The target, a RimI-like ribosomal protein S18 acetylase, presents a chemically mixed site: helices and neighbouring loops set hydrophobic side chains among acidic and basic ones. A binder has to cover the greasy parts while finding partners for the polar groups it shields from water. None of the nanobodies described here has been made or assayed, so every structure and binding outcome is a prediction.

Target sequence: MEYVVIEPDAVSEPNLRADLLDTWIAATDAGGSVGFTAPAPVHLVAETLDLALDRVAAGKDLLGVLHNGERYVGMGMLVSSNSPLNPHWRTVLRVMVHPKYQGGGAGRILMDGLRRSAVELGLEQLMLTVRDGNSLEQFYGKLGYRVVGTHPRAVRVAEDDYRDELMLVTDLT

Starting nanobody: QVQLVESGGGLVQAGGSLRLSCAASGFTFSISYMYWYRQAPGKEREWVAAIGRDGSIIEYADSVKGRFTISRDNAKNTVYLQMNSLKPEDTAVYYCYVYSSSGYWGQGTQVTVSA

Modelled complex:
């Protein structure tokens, strides 16, 4: 299991997109907090992935992936803001590992790689959100993230089913 | 060059059937997700159906579910849309779409369903 940064000129590699799209659909259908609810809306996941890859190709966002020697099995992104006041930090988004390839510390390998990439970019801070009520706060806490806020009722996962989101940050300097 | 060429459109009466084809070239078809969209006059283009690379992942818009079937033949680099129980509301230009290095659209094929 290897962390790899996808360079802007490598985004067009066809196996990359196919593996990442399969991964996002599988993560969604397994109940992951990855921007959609099961059953995965395939065409919307594809549109979202395609827009995300366009930003990577344009050099705006960084894409880190996990490769197991045969295929890509995980992803995460460092997403930049359009604000001239935010050059020193990025949002960590779209963190997932394919359900069949989870375990053996895959999530830690991915997050450690994203942190190294953030340091290499000269970033001073990373921010992410997690849905409250999952153990993900403890996972990110062990990685040096701290809760700085709560966004009440930030997501609606079903009719009349709202969840809070916790805002977490980590300092890189 | 990526090319997508739709065919099989035409005029049909309500309750009838049509089969659309999209011949693809210039990219690795067998690992690409393929999509059908449609656009009625004066309306925004809307998604109709999606099919994954090995045919195991299939999705339909609610308005066509149960009436339309998407399929693919990777040996022929072709995606199909079988449209049954057609309604006047299905009247549109139908487009094949793929994302390879960027988004590519075919020129479209007209489907007209008369009352």
């Amino acid at each position: 299991m290897e962390y790899v940064v996808i360079e802007p000129d490598a985004v067009s590699e066809p196996n990359l997109r196919a593996d990442l799209l399969d991964t996002w659909i599988a993560a969604t259908d397994a109940g992951g907090s990855v921007g959609f609810t099961a059953p995965a809306p395939v065409h919307l996941v594809a549109e979202t992935l395609d827009l995300a890859l366009d930003r990577v190709a344009a050099g705006k966002d960084l894409l880190g992936v996990l490769h197991n020697g045969e295929r890509y099995v995980g992803m995460g992104m460092l997403v930049s803001s359009n604000s001239p006041l935010n050059p020193h930090w990025r949002t960590v988004l779209r963190v997932m590992v394919h359900p069949k390839y989870q375990g053996g510390g895959a999530g830690r390998i991915l997050m450690d790689g994203l942190r190294r990439s953030a340091v290499e970019l000269g970033l001073e801070q990373l921010m992410l959100t997690v849905r409250d009520g999952n153990s993900l706060e403890q996972f990110y806490g062990k990685l040096g993230y701290r809760v700085v806020g709560t966004h009440p009722r930030a997501v609606r996962v079903a009719e009349d089913d709202y969840r809070d989101e916790l805002m977490l940050v980590t300092d890189l300097t | 060059q990526v090319q997508l060429v739709e065919s099989g459109g035409g005029l049909v009466q309500a309750g009838g059937s049509l089969r659309l084809s999209c011949a693809a070239s210039g990219f690795t078809f067998s690992i690409s997700y393929m999509y059908w969209y449609r656009q009625a006059p004066g309306k925004e283009r809307e998604w109709v159906a999606a099919i994954g690379r090995d045919g195991s992942i299939i999705e339909y818009a609610d308005s066509v579910k149960g009436r339309f079937t998407i399929s693919r033949d990777n040996a022929k680099n072709t995606v199909y849309l079988q449209m049954n129980s057609l309604k006047p509301e299905d009247t549109a230009v139908y487009y094949c779409y793929v994302y390879s290095s960027s988004g590519y659209w075919g020129q479209g094929t007209q489907v007209t369903v008369s009352a």

Numbering is sequential along each chain and follows no antibody scheme. Each mutation is made in the nanobody and compared with the baseline, the best design so far.

## Round 1: Gly55

With p.Gly55Ser, predicted binding is much weaker. Gly55, in CDR2, makes no lasting contact with the target, and the serine variant cannot be placed reliably, so contacts do not explain the loss. The loop may need a backbone shape that glycine adopts more easily.

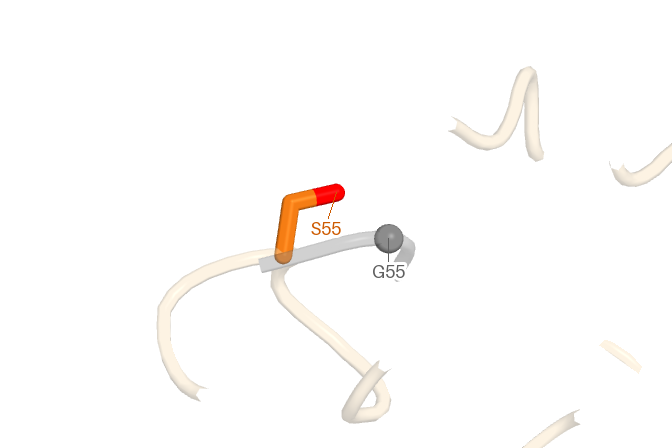
Close-up of p.Gly55Ser, with the old side chain gray and the new one orange; target residues, blue in these views, are too distant to appear here. Throughout, dashed lines are the polar contacts of just the one model drawn; only those that persist from model to model count as bonds in the text.

## Round 2: Tyr35

The CDR1 mutation p.Tyr35His sends computed binding sharply down. Tyrosine rests against the target's His43 and Ala46, whereas the variant has no dependable binding mode. Histidine is aromatic too, but perhaps too small and polar to cover this patch of helix.

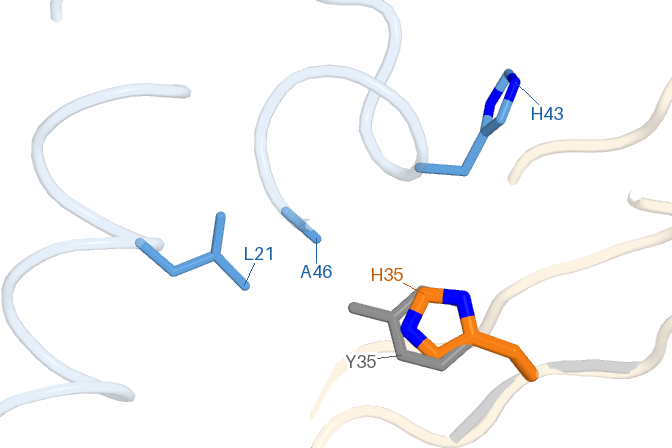
The p.Tyr35His variant laid onto the baseline pose, near target Leu21, His43 and Ala46.

## Round 3: Tyr35

At the same position, p.Tyr35Asn ranks far worse, again leaving the binding geometry uncertain. Asparagine offers no ring to the target's His43 and Ala46. Together, the two replacements suggest that this spot needs tyrosine's broad surface, and Tyr35 stays.

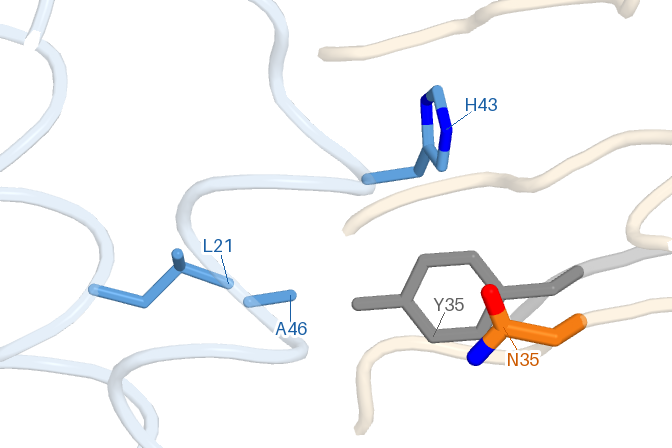
Close-up of p.Tyr35Asn with target Leu21, His43 and Ala46.

## Round 4: Ile57

Predicted affinity is much lower for p.Ile57Leu. The CDR2 isoleucine touches the target's Ile25 and Val42, but no trustworthy complex emerges with leucine. Since the two are hydrophobic isomers, shape is the likely issue: isoleucine branches closer to the backbone, which may suit this surface or steady the nanobody's own strand.

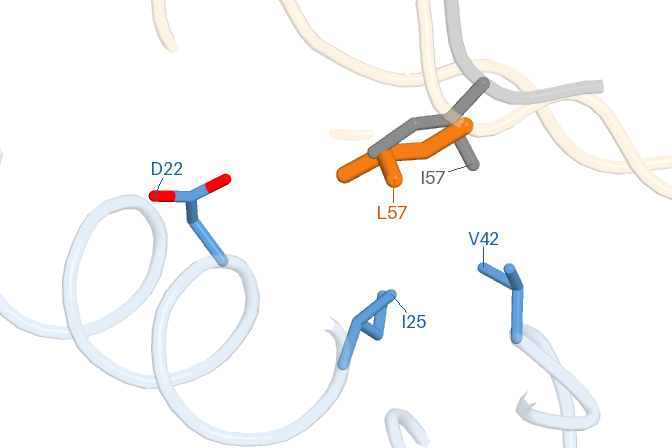
Close-up of p.Ile57Leu with target Asp22, Ile25 and Val42.

## Round 5: Tyr99

The variant carrying p.Tyr99Leu in CDR3 is expected to be a far weaker binder. Tyrosine lies against the target's Arg17 and Asp50 and hydrogen-bonds to Asp54; with leucine, the nanobody's placement is unresolved. A purely hydrocarbon side chain is plausibly a poor neighbour for these charged groups.

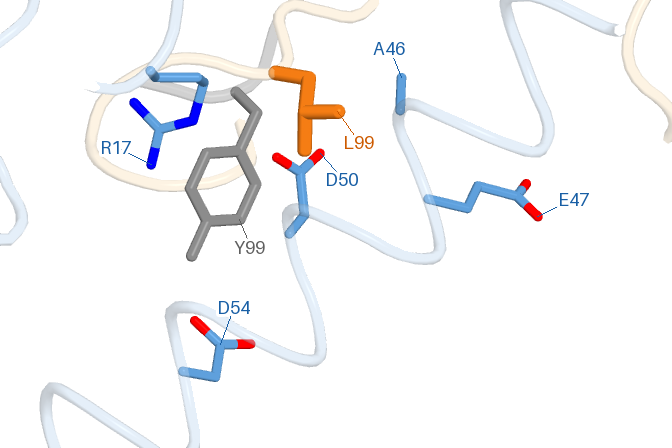
The p.Tyr99Leu variant laid onto the baseline pose, near target Arg17, Ala46, Glu47, Asp50 and Asp54.

## Round 6: Ile31

Computed binding goes up with p.Ile31Asn. In CDR1, isoleucine leans on the target's Pro14 and Asn15, and asparagine exchanges that contact for a hydrogen bond to Asn15. Amides can both donate and accept hydrogen bonds, so the pairing probably makes better use of this polar loop residue. Asn31 joins the baseline.

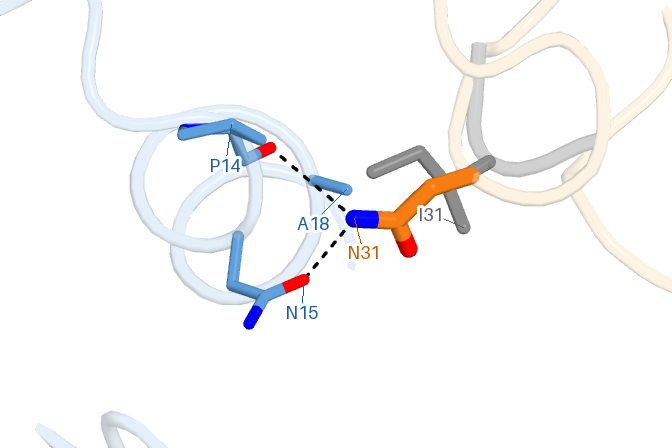
Close-up of p.Ile31Asn with target Pro14, Asn15 and Ala18.

## Round 7: Tyr99

Added to the Asn31 baseline, p.Tyr99Gln ranks far worse. Tyrosine's contacts with target Arg17, Asp50 and Asp54 give way to a complex too uncertain to interpret. Glutamine can hydrogen-bond, but in this design that apparently does not make up for losing the ring.

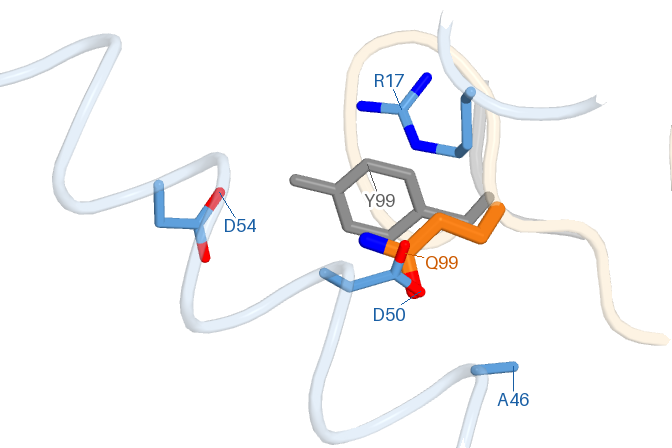
The p.Tyr99Gln variant laid onto the baseline pose, near target Arg17, Ala46, Asp50 and Asp54.

## Round 8: Glu59

For p.Glu59His in CDR2, predicted binding is much weaker. Glutamate touches the target's Pro41 and Val42 and hydrogen-bonds to the backbone of Val42 and His43, as well as to the His43 side chain. The histidine variant finds no convincing orientation. Its shorter, stiffer side chain may be unable to meet that backbone.

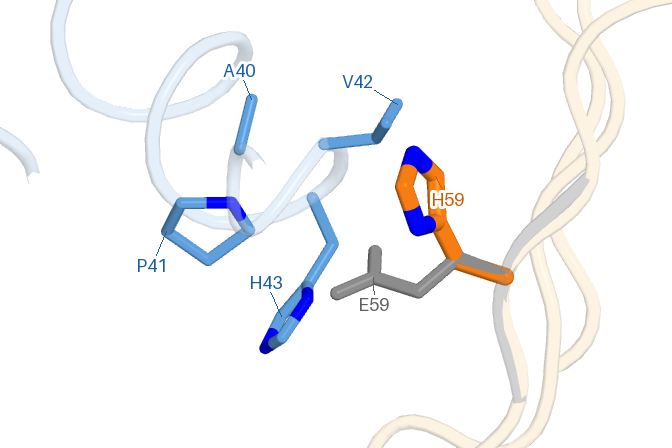
The p.Glu59His variant laid onto the baseline pose, near target Ala40, Pro41, Val42 and His43.

## Round 9: Glu59

Predicted affinity is higher with p.Glu59Gln. Glutamine keeps both the contact with target Val42 and the bond to its backbone, drops the interactions with Pro41 and His43, and adds a hydrogen bond to the backbone of Ala40. Nearby, the nanobody's Ile57 loses touch with Val42.

Glutamine has glutamate's length, but its amide can donate to a backbone carbonyl, which a carboxylate cannot, and it costs less to remove from water. Either property could account for the gain. The baseline now carries Asn31 and Gln59.

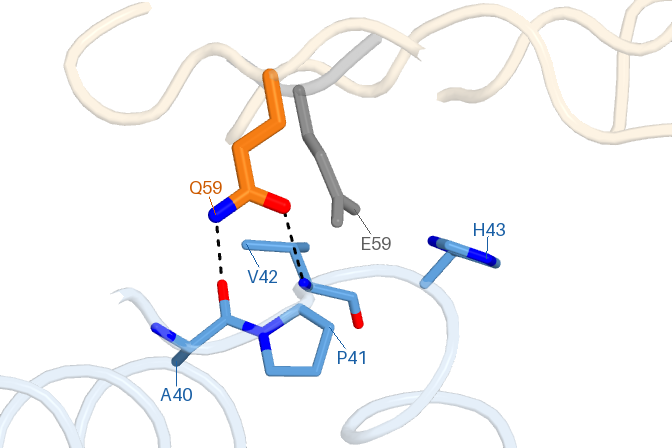
Close-up of p.Glu59Gln with target Ala40, Pro41, Val42 and His43.

## Round 10: Tyr33

Computed binding drops steeply with p.Tyr33Thr. This CDR1 tyrosine spans the target's Leu21, Asp22, Ile25 and Val42 and hydrogen-bonds to Asp22. The threonine variant yields no reliable complex. It keeps a hydroxyl, but presumably lacks the reach to cover the hydrophobic patch and meet the aspartate.

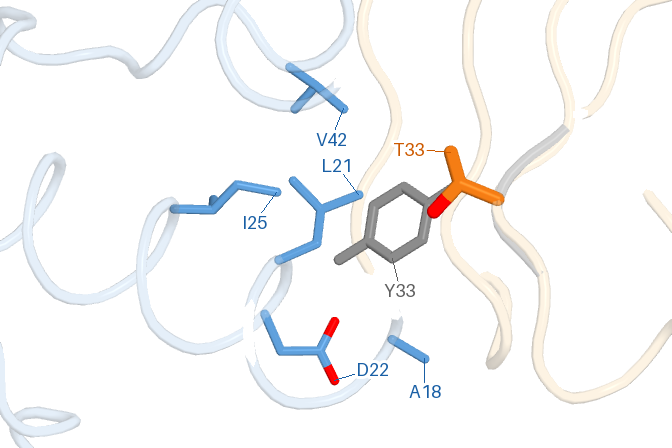
The p.Tyr33Thr variant laid onto the baseline pose, near target Ala18, Leu21, Asp22, Ile25 and Val42.

## Round 11: Arg53

The CDR2 mutation p.Arg53Lys ranks far worse. Arginine touches the target's Ala18 and forms salt bridges with Asp19 and Asp22, despite the like charge of target Arg71 close by. Lysine keeps only the Asp22 bridge and remains near Arg71.

Elsewhere, the nanobody's Ile57 leaves target Ile25, and Tyr99 loses its bond to Asp54. Its Tyr35 gains contact with target Val42, while Ser101 touches Ser12 and makes a backbone hydrogen bond to Arg17. Arginine's broad guanidinium seems better at spanning the aspartates, though the wider shifts may also contribute to the loss.

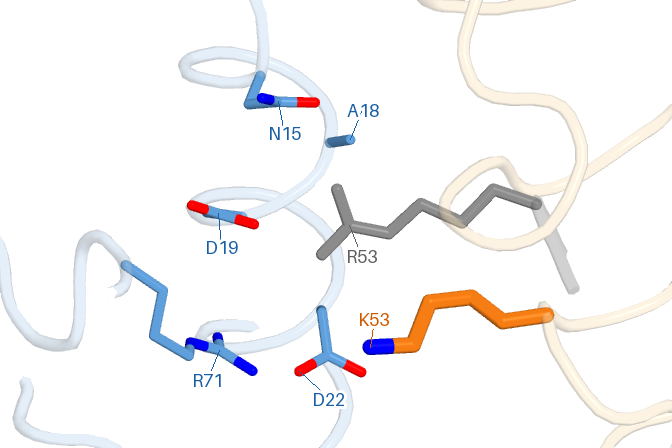
Close-up of p.Arg53Lys with target Asn15, Ala18, Asp19, Asp22 and Arg71.

## Round 12: Arg53

With p.Arg53Trp, the nanobody is expected to be a much weaker binder, and its position on the target becomes doubtful. A bulky, neutral indole cannot reproduce the salt bridges to target Asp19 and Asp22, which is a likely cause.

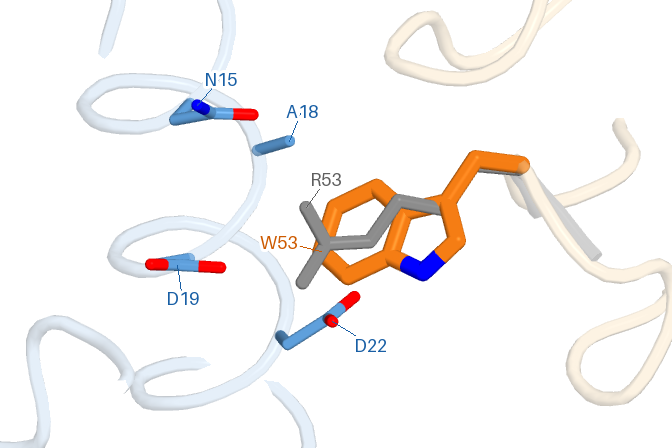
The p.Arg53Trp variant laid onto the baseline pose, near target Asn15, Ala18, Asp19 and Asp22.

## Round 13: Asn31

Predicted binding is weaker for p.Asn31Arg. Arginine lies against the target's Pro14 and Asn15, much as isoleucine does, and gives up the hydrogen bond to Asn15. Added contact between the nanobody's Tyr99 and target Asp54 does not compensate. The short amide's bond appears to be worth more than bulk here, and Asn31 remains.

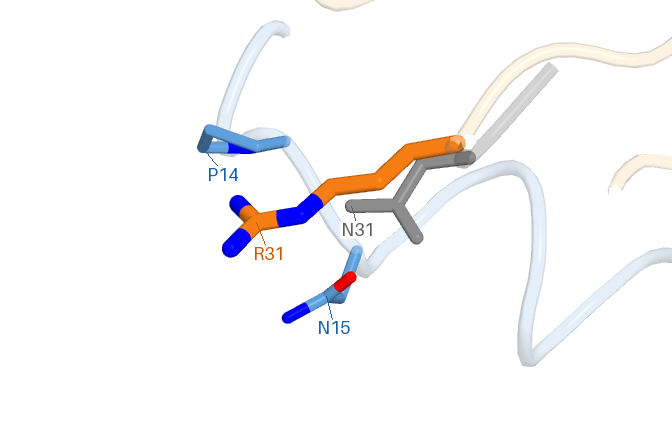
Close-up of p.Asn31Arg with target Pro14 and Asn15.

## Round 14: Tyr99

On the baseline with Asn31 and Gln59, p.Tyr99Gln raises predicted affinity. Glutamine stays against the target's Arg17 and Asp50, and hydrogen-bonds to Asp50 where tyrosine reaches to Asp54. The backbone of the nanobody's Ser100 also gains a hydrogen bond to Arg17, suggesting that the slimmer residue lets CDR3 settle against the target.

The same mutation ranks far worse in round 7, where the only difference is Glu59 in place of Gln59. Its value therefore depends on position 59, although the contacts do not show how the two are coupled. Gln99 is carried forward.

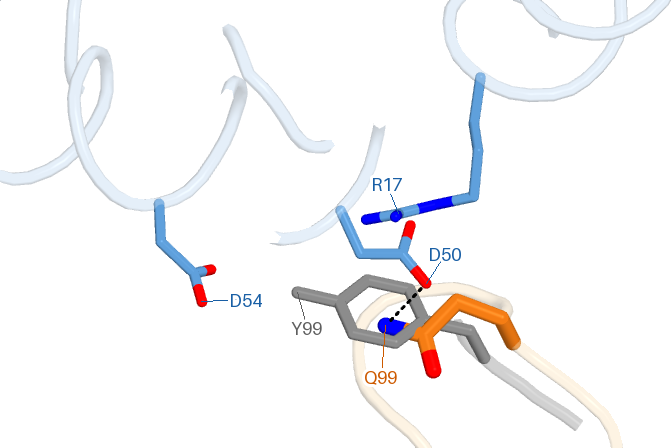
Close-up of p.Tyr99Gln with target Arg17, Asp50 and Asp54.

## Round 15: Arg53

With Gln99 present, p.Arg53Lys leaves computed binding about the same. As before, lysine bridges to target Asp22, sits near Arg71 and lets go of Ala18 and Asp19, while the nanobody's Ile57 loses Ile25 and its Tyr35 gains Val42.

This time, the nanobody's Asn31 hydrogen-bonds to target Asp19, and its Tyr97 to Asp50. These bonds may offset the missing salt bridge, which would explain the contrast with round 11. The baseline keeps Arg53.

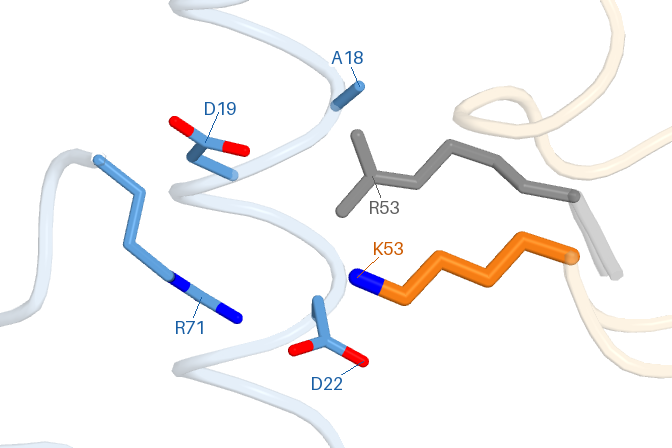
Close-up of p.Arg53Lys with target Ala18, Asp19, Asp22 and Arg71.

## Round 16: Ser102

Predicted affinity is essentially unchanged by p.Ser102Arg in CDR3. Serine has no persistent target contact, and arginine only grazes the target's Arg17. The nanobody's Gln99 gains contact with target Ala46 and a hydrogen bond to its backbone, and the Ser101 backbone bonds to Arg17. These additions bring no clear benefit, so Ser102 stays.

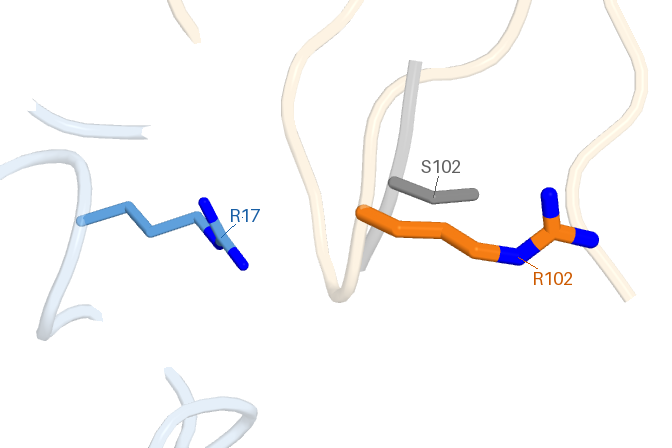
Close-up of p.Ser102Arg with target Arg17.

## The resulting design

The best design, from round 14, combines p.Ile31Asn, p.Glu59Gln and p.Tyr99Gln. It ranks far better than the starting nanobody, and its interface is predicted with confidence.

Final nanobody: QVQLVESGGGLVQAGGSLRLSCAASGFTFSNSYMYWYRQAPGKEREWVAAIGRDGSIIQYADSVKGRFTISRDNAKNTVYLQMNSLKPEDTAVYYCYVQSSSGYWGQGTQVTVSA

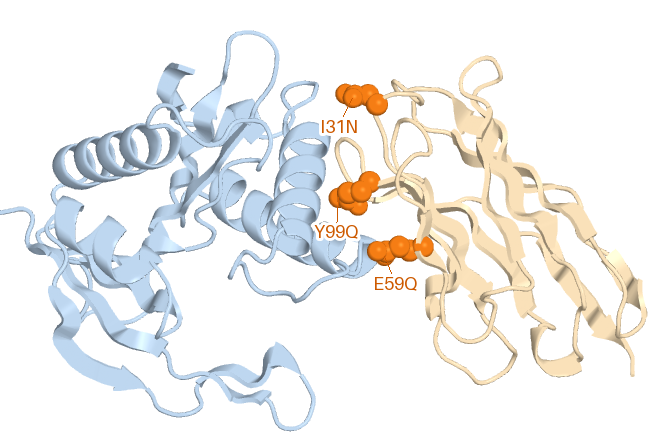
The whole final complex, with the target pale blue, the nanobody pale orange and the side chains that differ from the start as orange spheres.

## What the target asks for

The predictions favor large or closely fitting side chains at the centre. The nanobody's Tyr33 covers target Leu21, Ile25 and Val42 while bonding to Asp22, its Tyr35 meets His43, and its Ile57 meets Ile25. Nanobody Trp47 and Ala50, neither of them varied, add contact with target His43 and Val42, respectively.

Around this centre, they favor neutral amides: Asn31 for target Asn15, Gln59 for the backbone of Ala40 and Val42, and Gln99 for Asp50, provided Gln59 is present. Nanobody position 53 is best served by a positive charge facing Asp19 and Asp22, with arginine the safer choice and lysine comparable only in the design carrying Gln99.

The predictions argue against shrinking Tyr33 or Tyr35, and against serine at 55, leucine at 57 or 99, histidine at 59, tryptophan at 53 and arginine at 31. Each verdict belongs to the design in which it arises, since a mutation's predicted effect here can reverse after a single change elsewhere.